Side-chain swaps in a minibinder directed at DCC1

The starting design was a 74-residue minibinder with three helices and a short strand, modelled against sister chromatid cohesion protein DCC1 from Eufriesea mexicana, or possibly one domain of it. All structures and binding outcomes described here were computed, and none came from an experiment.

Target sequence: MESWRIGTPEKMEPKGEYLSGIAYITWNNLTMTKEVVSFTEADLSNDINERFNQLFKAKNKWTVQEITPYLINLTTHRMNVNALLTKYARCSVINGIKYYNSKHGK

Starting design: SLLYLKRKKRVLSLRKEILDTLASGGRYPIDETNPLQMMALFAVKNGFPFSEKEFNSYAKIFEAYANYVKKKNQ

The binder lay along the edge of a target strand. The backbones of its Gly26, Tyr28 and Ile30 formed hydrogen bonds with those of the target's Ser38, Val36 and Lys34, respectively. Binder Arg27 made a salt bridge with target Glu35, and binder Glu32 made another with target Lys34. From the first helix, Leu22 rested against the target's Ala23, Val36 and Ser38, with a backbone hydrogen bond to that serine. From the second, Leu41 touched target Val36 and Lys45 reached target Leu19. Each candidate was made by swapping binder residues in the incumbent, the best design up to that point, and was compared with it.

The first candidate carried Leu22→Glu, and the predicted effect on binding was detrimental. No reliable pose emerged. Leucine had covered a largely nonpolar patch around target Ala23 and Val36, where a carboxylate would probably lose water without gaining a charged partner.

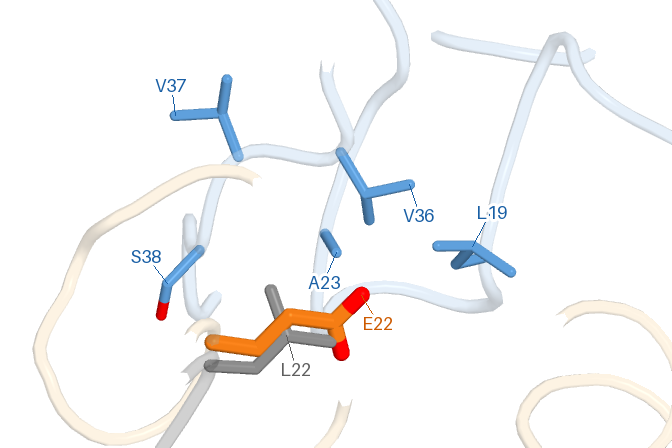
Leu22→Glu is laid onto the earlier pose near target Ala23, Val36 and Ser38, with the old side chain gray, the new one orange and target residues blue. In every panel, a dashed line is a polar contact in that particular model; the description keeps to bonds found in a majority of the models.

The Pro29→His/Glu32→Met pair was predicted to compromise affinity, and its placement on the target was uncertain. Binder Pro29 had only grazed target Thr33, Lys34 and Glu35, whereas Glu32 had paired with the charge of Lys34. Methionine cannot form that salt bridge, which is a plausible cause, although the histidine may also have contributed.

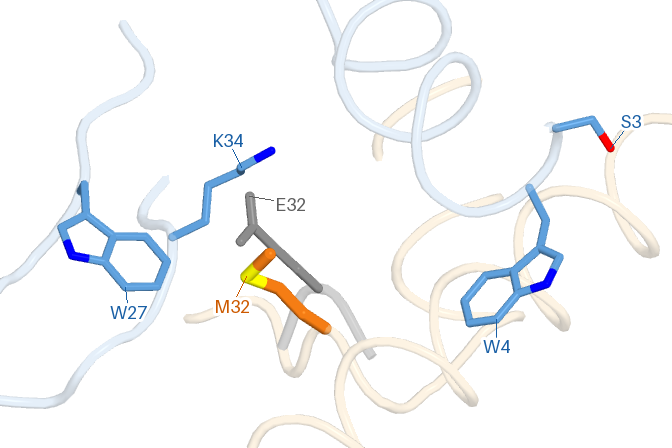
Glu32→Met is shown with target Ser3, Trp4, Trp27 and Lys34.

With Gly26→Glu, computed binding deteriorated and no convincing arrangement was found. This binder glycine sat in the loop leading into the strand and bonded to target Ser38 through its backbone. Glycine can adopt backbone angles that strain other residues, so the swap may have distorted the turn.

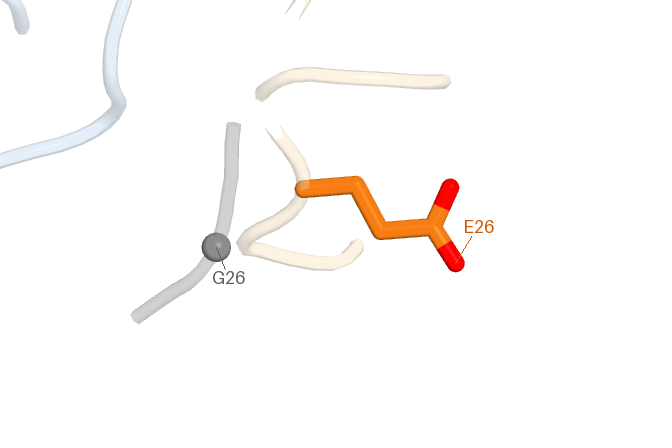
Gly26→Glu is shown with no target residue near enough to be drawn.

The modelled effect of Arg27→Trp/Ile30→Lys was unfavorable, with the binder's position left in doubt. Arg27 had lain across target Glu35 and Val37, and Ile30 against target Lys34, Glu35 and Val36. Tryptophan gave up the salt bridge to Glu35, while lysine brought a positive charge to a nonpolar contact beside the target's own lysine. Either could have done the damage.

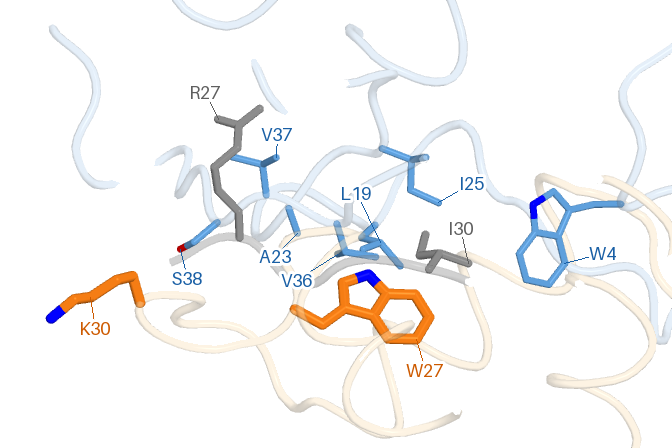
Arg27→Trp/Ile30→Lys is laid onto the earlier pose, with target residues including Ile25, Val36, Val37 and Ser38.

The triple swap Leu22→His/Arg27→Trp/Lys45→Phe was expected to lower affinity and gave no dependable pose. It put a polar ring where leucine had met target Val36, again removed the partner of target Glu35, and replaced the flexible lysine near target Leu19 with a rigid ring. The loss could not be assigned to any one of these.

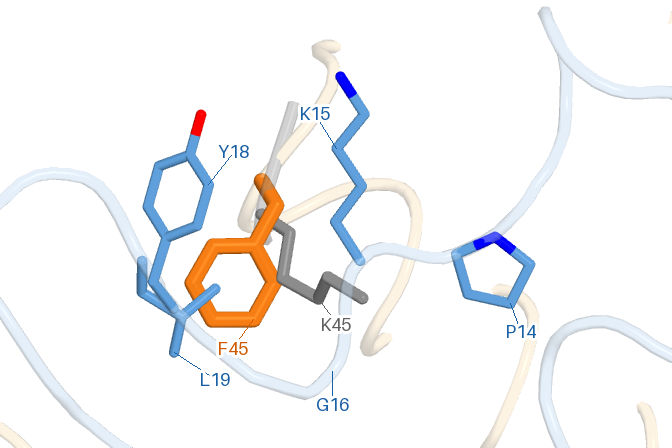
Lys45→Phe is laid onto the earlier pose near target Pro14, Tyr18 and Leu19.

For Arg15→Lys/Tyr28→Phe, predicted binding improved, and this candidate became the incumbent. Binder position 15 had no lasting contact with the target before or after. Phe28 lacked the tyrosine hydroxyl but kept the backbone hydrogen bond to target Val36. The pose shifted, bringing the binder's Ile30, Glu32 and Met38 against target Pro14. That added coverage may explain the gain, but the contacts did not reveal which swap produced it.

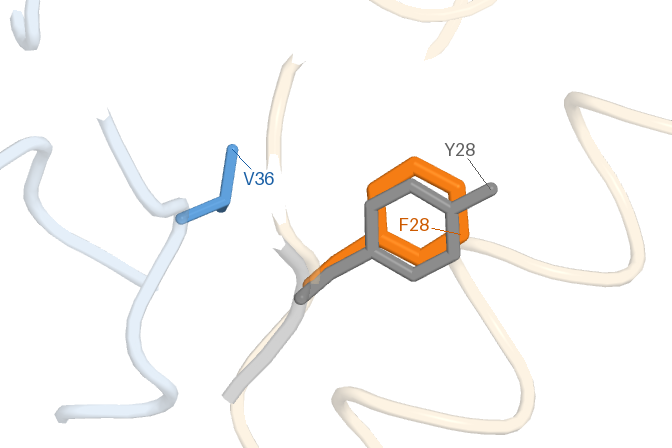
Tyr28→Phe is shown beside target Val36.

The computed effect of Lys45→Val was favorable, and the valine was carried forward. In the shifted pose, binder Lys45 had hydrogen-bonded to the backbone of target Glu17 and lain against target Tyr18 and Ser20. Valine kept Tyr18 and met target Trp4. The binder's Met38 and Leu41 also reached Trp4, and its Phe42 reached target Ile6, while its Ile30 and Tyr65 lost touch with target Pro14. A short nonpolar side chain seems to have let the second helix settle around the tryptophan, outweighing the lost hydrogen bond.

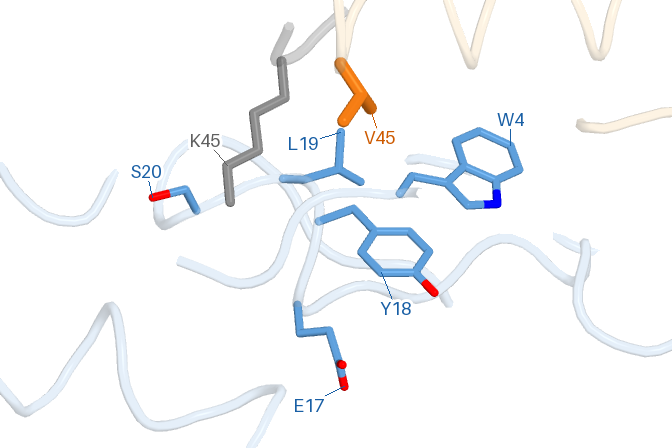
Lys45→Val is shown with target Trp4, Glu17, Tyr18, Leu19 and Ser20.

Leu22→Met/Tyr65→Met was predicted to weaken affinity severely, and the complex could not be placed with confidence. Binder Tyr65, in the third helix, had spread over target Pro9, Met12 and Glu13, while Leu22 still occupied the patch at target Ala23 and Val36. Methionine is nonpolar but more flexible than either, and has neither a branch nor a flat ring. Greasiness alone was apparently not enough at one or both sites.

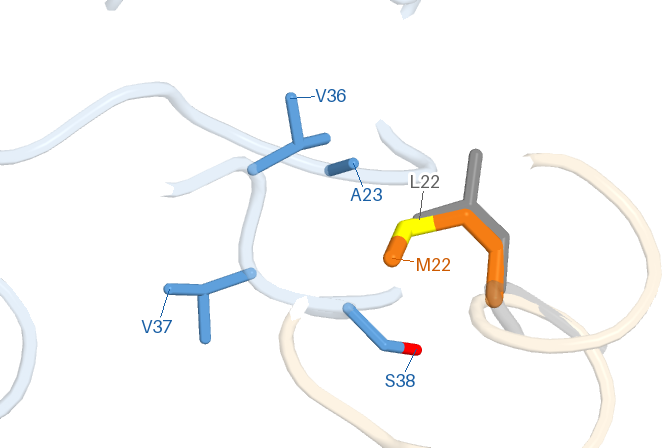
Leu22→Met is shown with target Ala23, Val36, Val37 and Ser38.

With Met38→Val/Leu41→Met, modelled binding fell sharply. Both original binder residues had touched target Trp4 and Pro14. The shorter Val38 made no steady contact, and Met41 kept target Val36 but otherwise met only target Ile25. The binder moved and picked up contacts elsewhere, including Val45 with that same isoleucine, but its Leu22 and Gly26 lost their hydrogen bonds to target Ser38. The new contacts seem to have been a poor trade for the hold on Trp4 and the end of the strand.

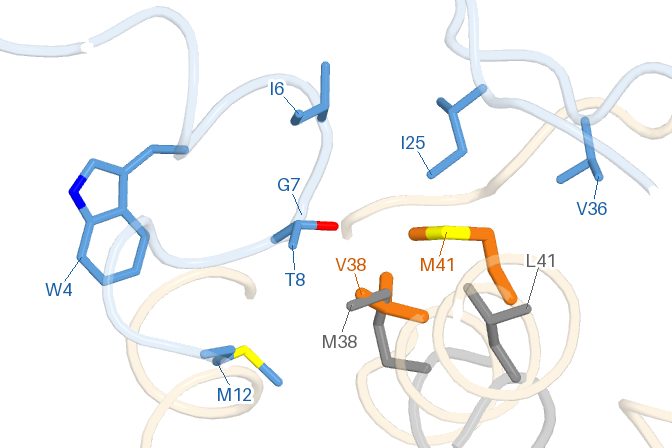
Met38→Val/Leu41→Met is shown with target residues including Trp4, Met12, Ile25 and Val36.

The predicted effect of Glu32→Phe was strongly detrimental, and no trustworthy pose remained. A phenyl ring could lie along the hydrocarbon part of target Lys34, but could not reproduce the glutamate's salt bridge. As a lone swap, this pointed to binder position 32 more directly than the earlier pair had.

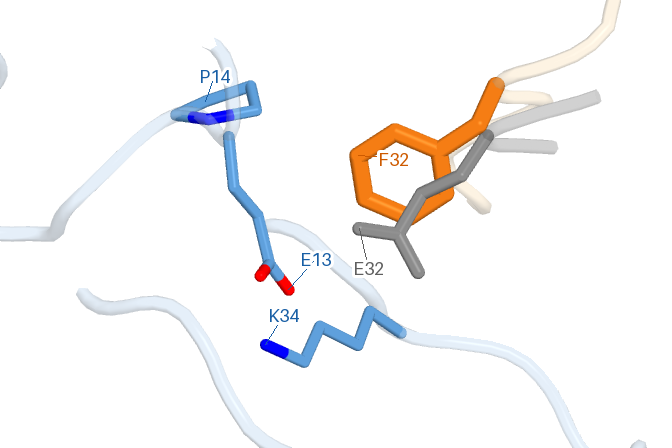
Glu32→Phe is shown with target Glu13, Pro14 and Lys34.

The Leu22→Asn/Tyr65→Arg combination was expected to cost a great deal of affinity, and its binding mode was unresolved. Asparagine offered a small polar amide to the nonpolar patch at target Val36. Arginine might have paired with target Glu13, but lacked the aromatic ring that had covered target Pro9 and Met12. Both are plausible liabilities, and they were not tested separately.

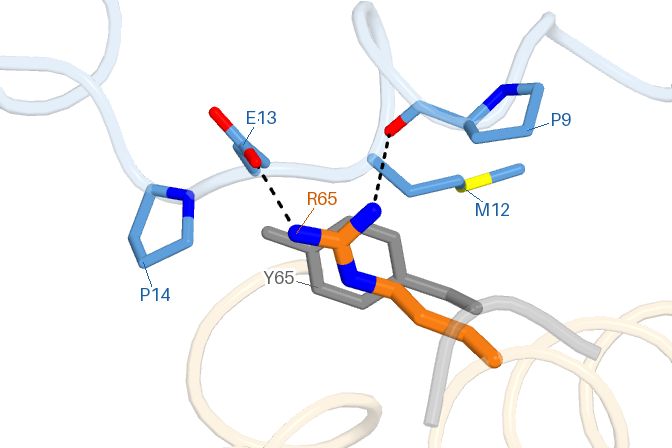
Tyr65→Arg is shown with target Pro9, Met12, Glu13 and Pro14.

For Gly26→Lys, computed binding deteriorated greatly, with no settled pose. Both a negative and a positive side chain had now fared poorly at this binder position. That suggested the difficulty lay in the turn that presents the backbone to target Ser38, more than in the sign of the charge.

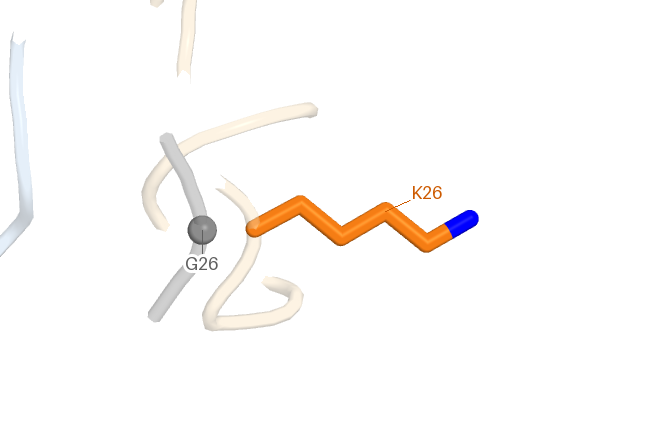
Gly26→Lys is shown with no target residue within drawing range.

The modelled effect of Gly26→Lys/Ile61→Ala was highly unfavorable, again without a credible pose. Alanine trimmed a binder side chain that had touched target Ile6 and Met12. Because Gly26→Lys alone had already caused a large loss, this candidate said little about position 61.

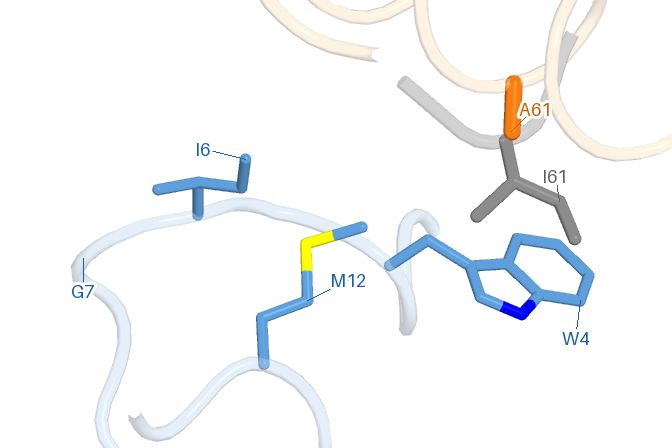
Ile61→Ala is shown with target Trp4, Ile6, Gly7 and Met12.

The Pro29→Ser/Ile61→Ser/Ala64→Ser set was predicted to boost affinity greatly, and it became the incumbent. Where the binder's proline had merely brushed the target strand, Ser29 formed a hydrogen bond with target Thr33. Ser61 only skimmed target Ile6 and Met12, and Ser64 gave up the alanine's contact with target Pro9. Elsewhere, binder Phe28 gained contact with target Val36, Ile30 with target Pro14, and Phe42 with target Arg5. Binder Leu22, Ile30 and Leu41 slipped away from target Val36, Glu35 and Pro14, respectively. The new hydrogen bond is an appealing explanation, and serine may suit a strand better than proline, but the smaller residue at 61 could also have let the binder reseat. No swap could be credited alone.

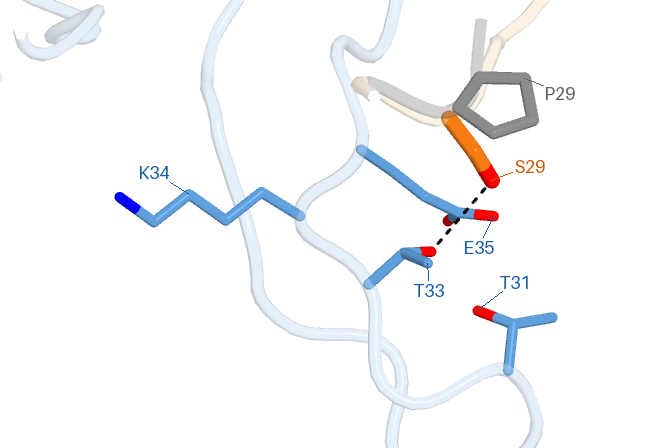
Pro29→Ser is shown with target Thr31, Thr33, Lys34 and Glu35.

With Phe28→Val, predicted binding dropped steeply. The backbone hydrogen bond to target Val36 survived, but the side-chain contact with it did not. Although binder Leu22 returned to Val36, the binder's Ile30 and Tyr65 lost target Pro14, and its Tyr68 lost target Glu10. Valine generally favors strands, so the result suggests that the ring's bulk mattered, perhaps by supporting the parts of the binder around it.

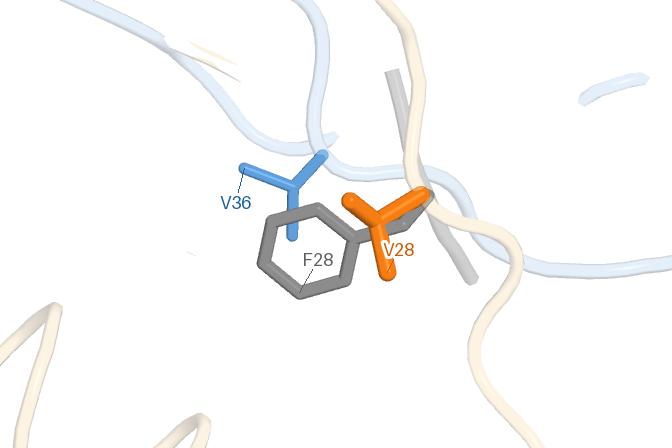
Phe28→Val is shown beside target Val36.

The computed effect of Glu32→Leu was markedly detrimental. The glutamate had touched target Pro14 and formed its salt bridge with target Lys34. Leucine still touched Lys34 and met target Gly7 and Trp27, but in a displaced pose. Binder Leu22 gained contacts there, while the links from binder Phe28 to target Val36 (through the side chain), Ser29 to Thr33 and Ile30 to Pro14 were lost. Together with the methionine and phenylalanine results, this suggested that the charge pair helped hold the binder in position.

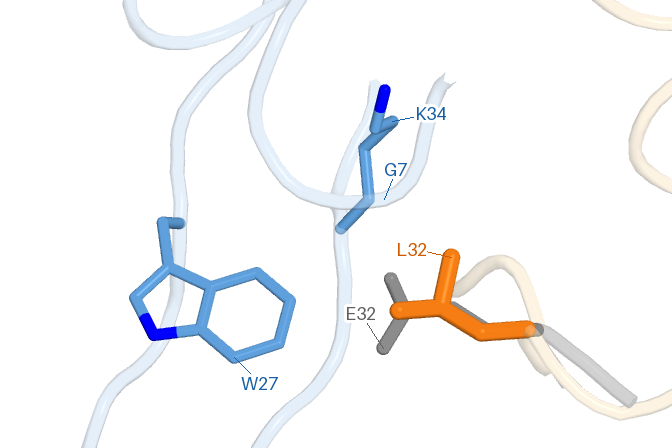
Glu32→Leu is shown with target Gly7, Trp27 and Lys34, with the old binder laid onto the new pose.

The best design overall carried Arg15→Lys/Tyr28→Phe/Pro29→Ser/Lys45→Val/Ile61→Ser/Ala64→Ser. It was predicted to bind far better than the starting design, and its interface was modelled with confidence.

Final design: SLLYLKRKKRVLSLKKEILDTLASGGRFSIDETNPLQMMALFAVVNGFPFSEKEFNSYAKSFESYANYVKKKNQ

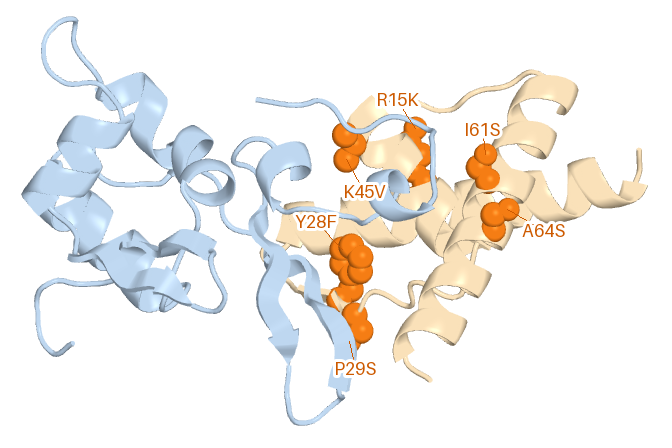
The whole final complex is shown with the target pale blue, the binder pale orange and the side chains that differ from the start as orange spheres.

For this target, the predictions favor a binder that pairs its backbone with the target strand at Lys34, Val36 and Ser38. On the binder, that meant leucine at 22, glycine at the turn at 26, an aromatic ring at 28 and glutamate at 32 facing target Lys34. Arg27 opposite target Glu35, Ser29 bonded to target Thr33 and nonpolar Ile30 completed this edge, though none was tested alone.

The predictions also favor nonpolar coverage of target Trp4 and its surroundings. The binder's Met38, Leu41, Phe42, Phe62 and compact Val45 gathered around that tryptophan, while its Asn46 bonded to the tryptophan's backbone. Binder Tyr58, Tyr65 and Tyr68 extended the interface over target Ile6 and the stretch from Pro9 to Pro14, and small polar residues were accommodated at binder positions 61 and 64. The changes to avoid, by these calculations, are a charge at binder position 22 or 26, a small side chain at 28, a nonpolar one at 32, and swaps that pull the second helix away from target Trp4.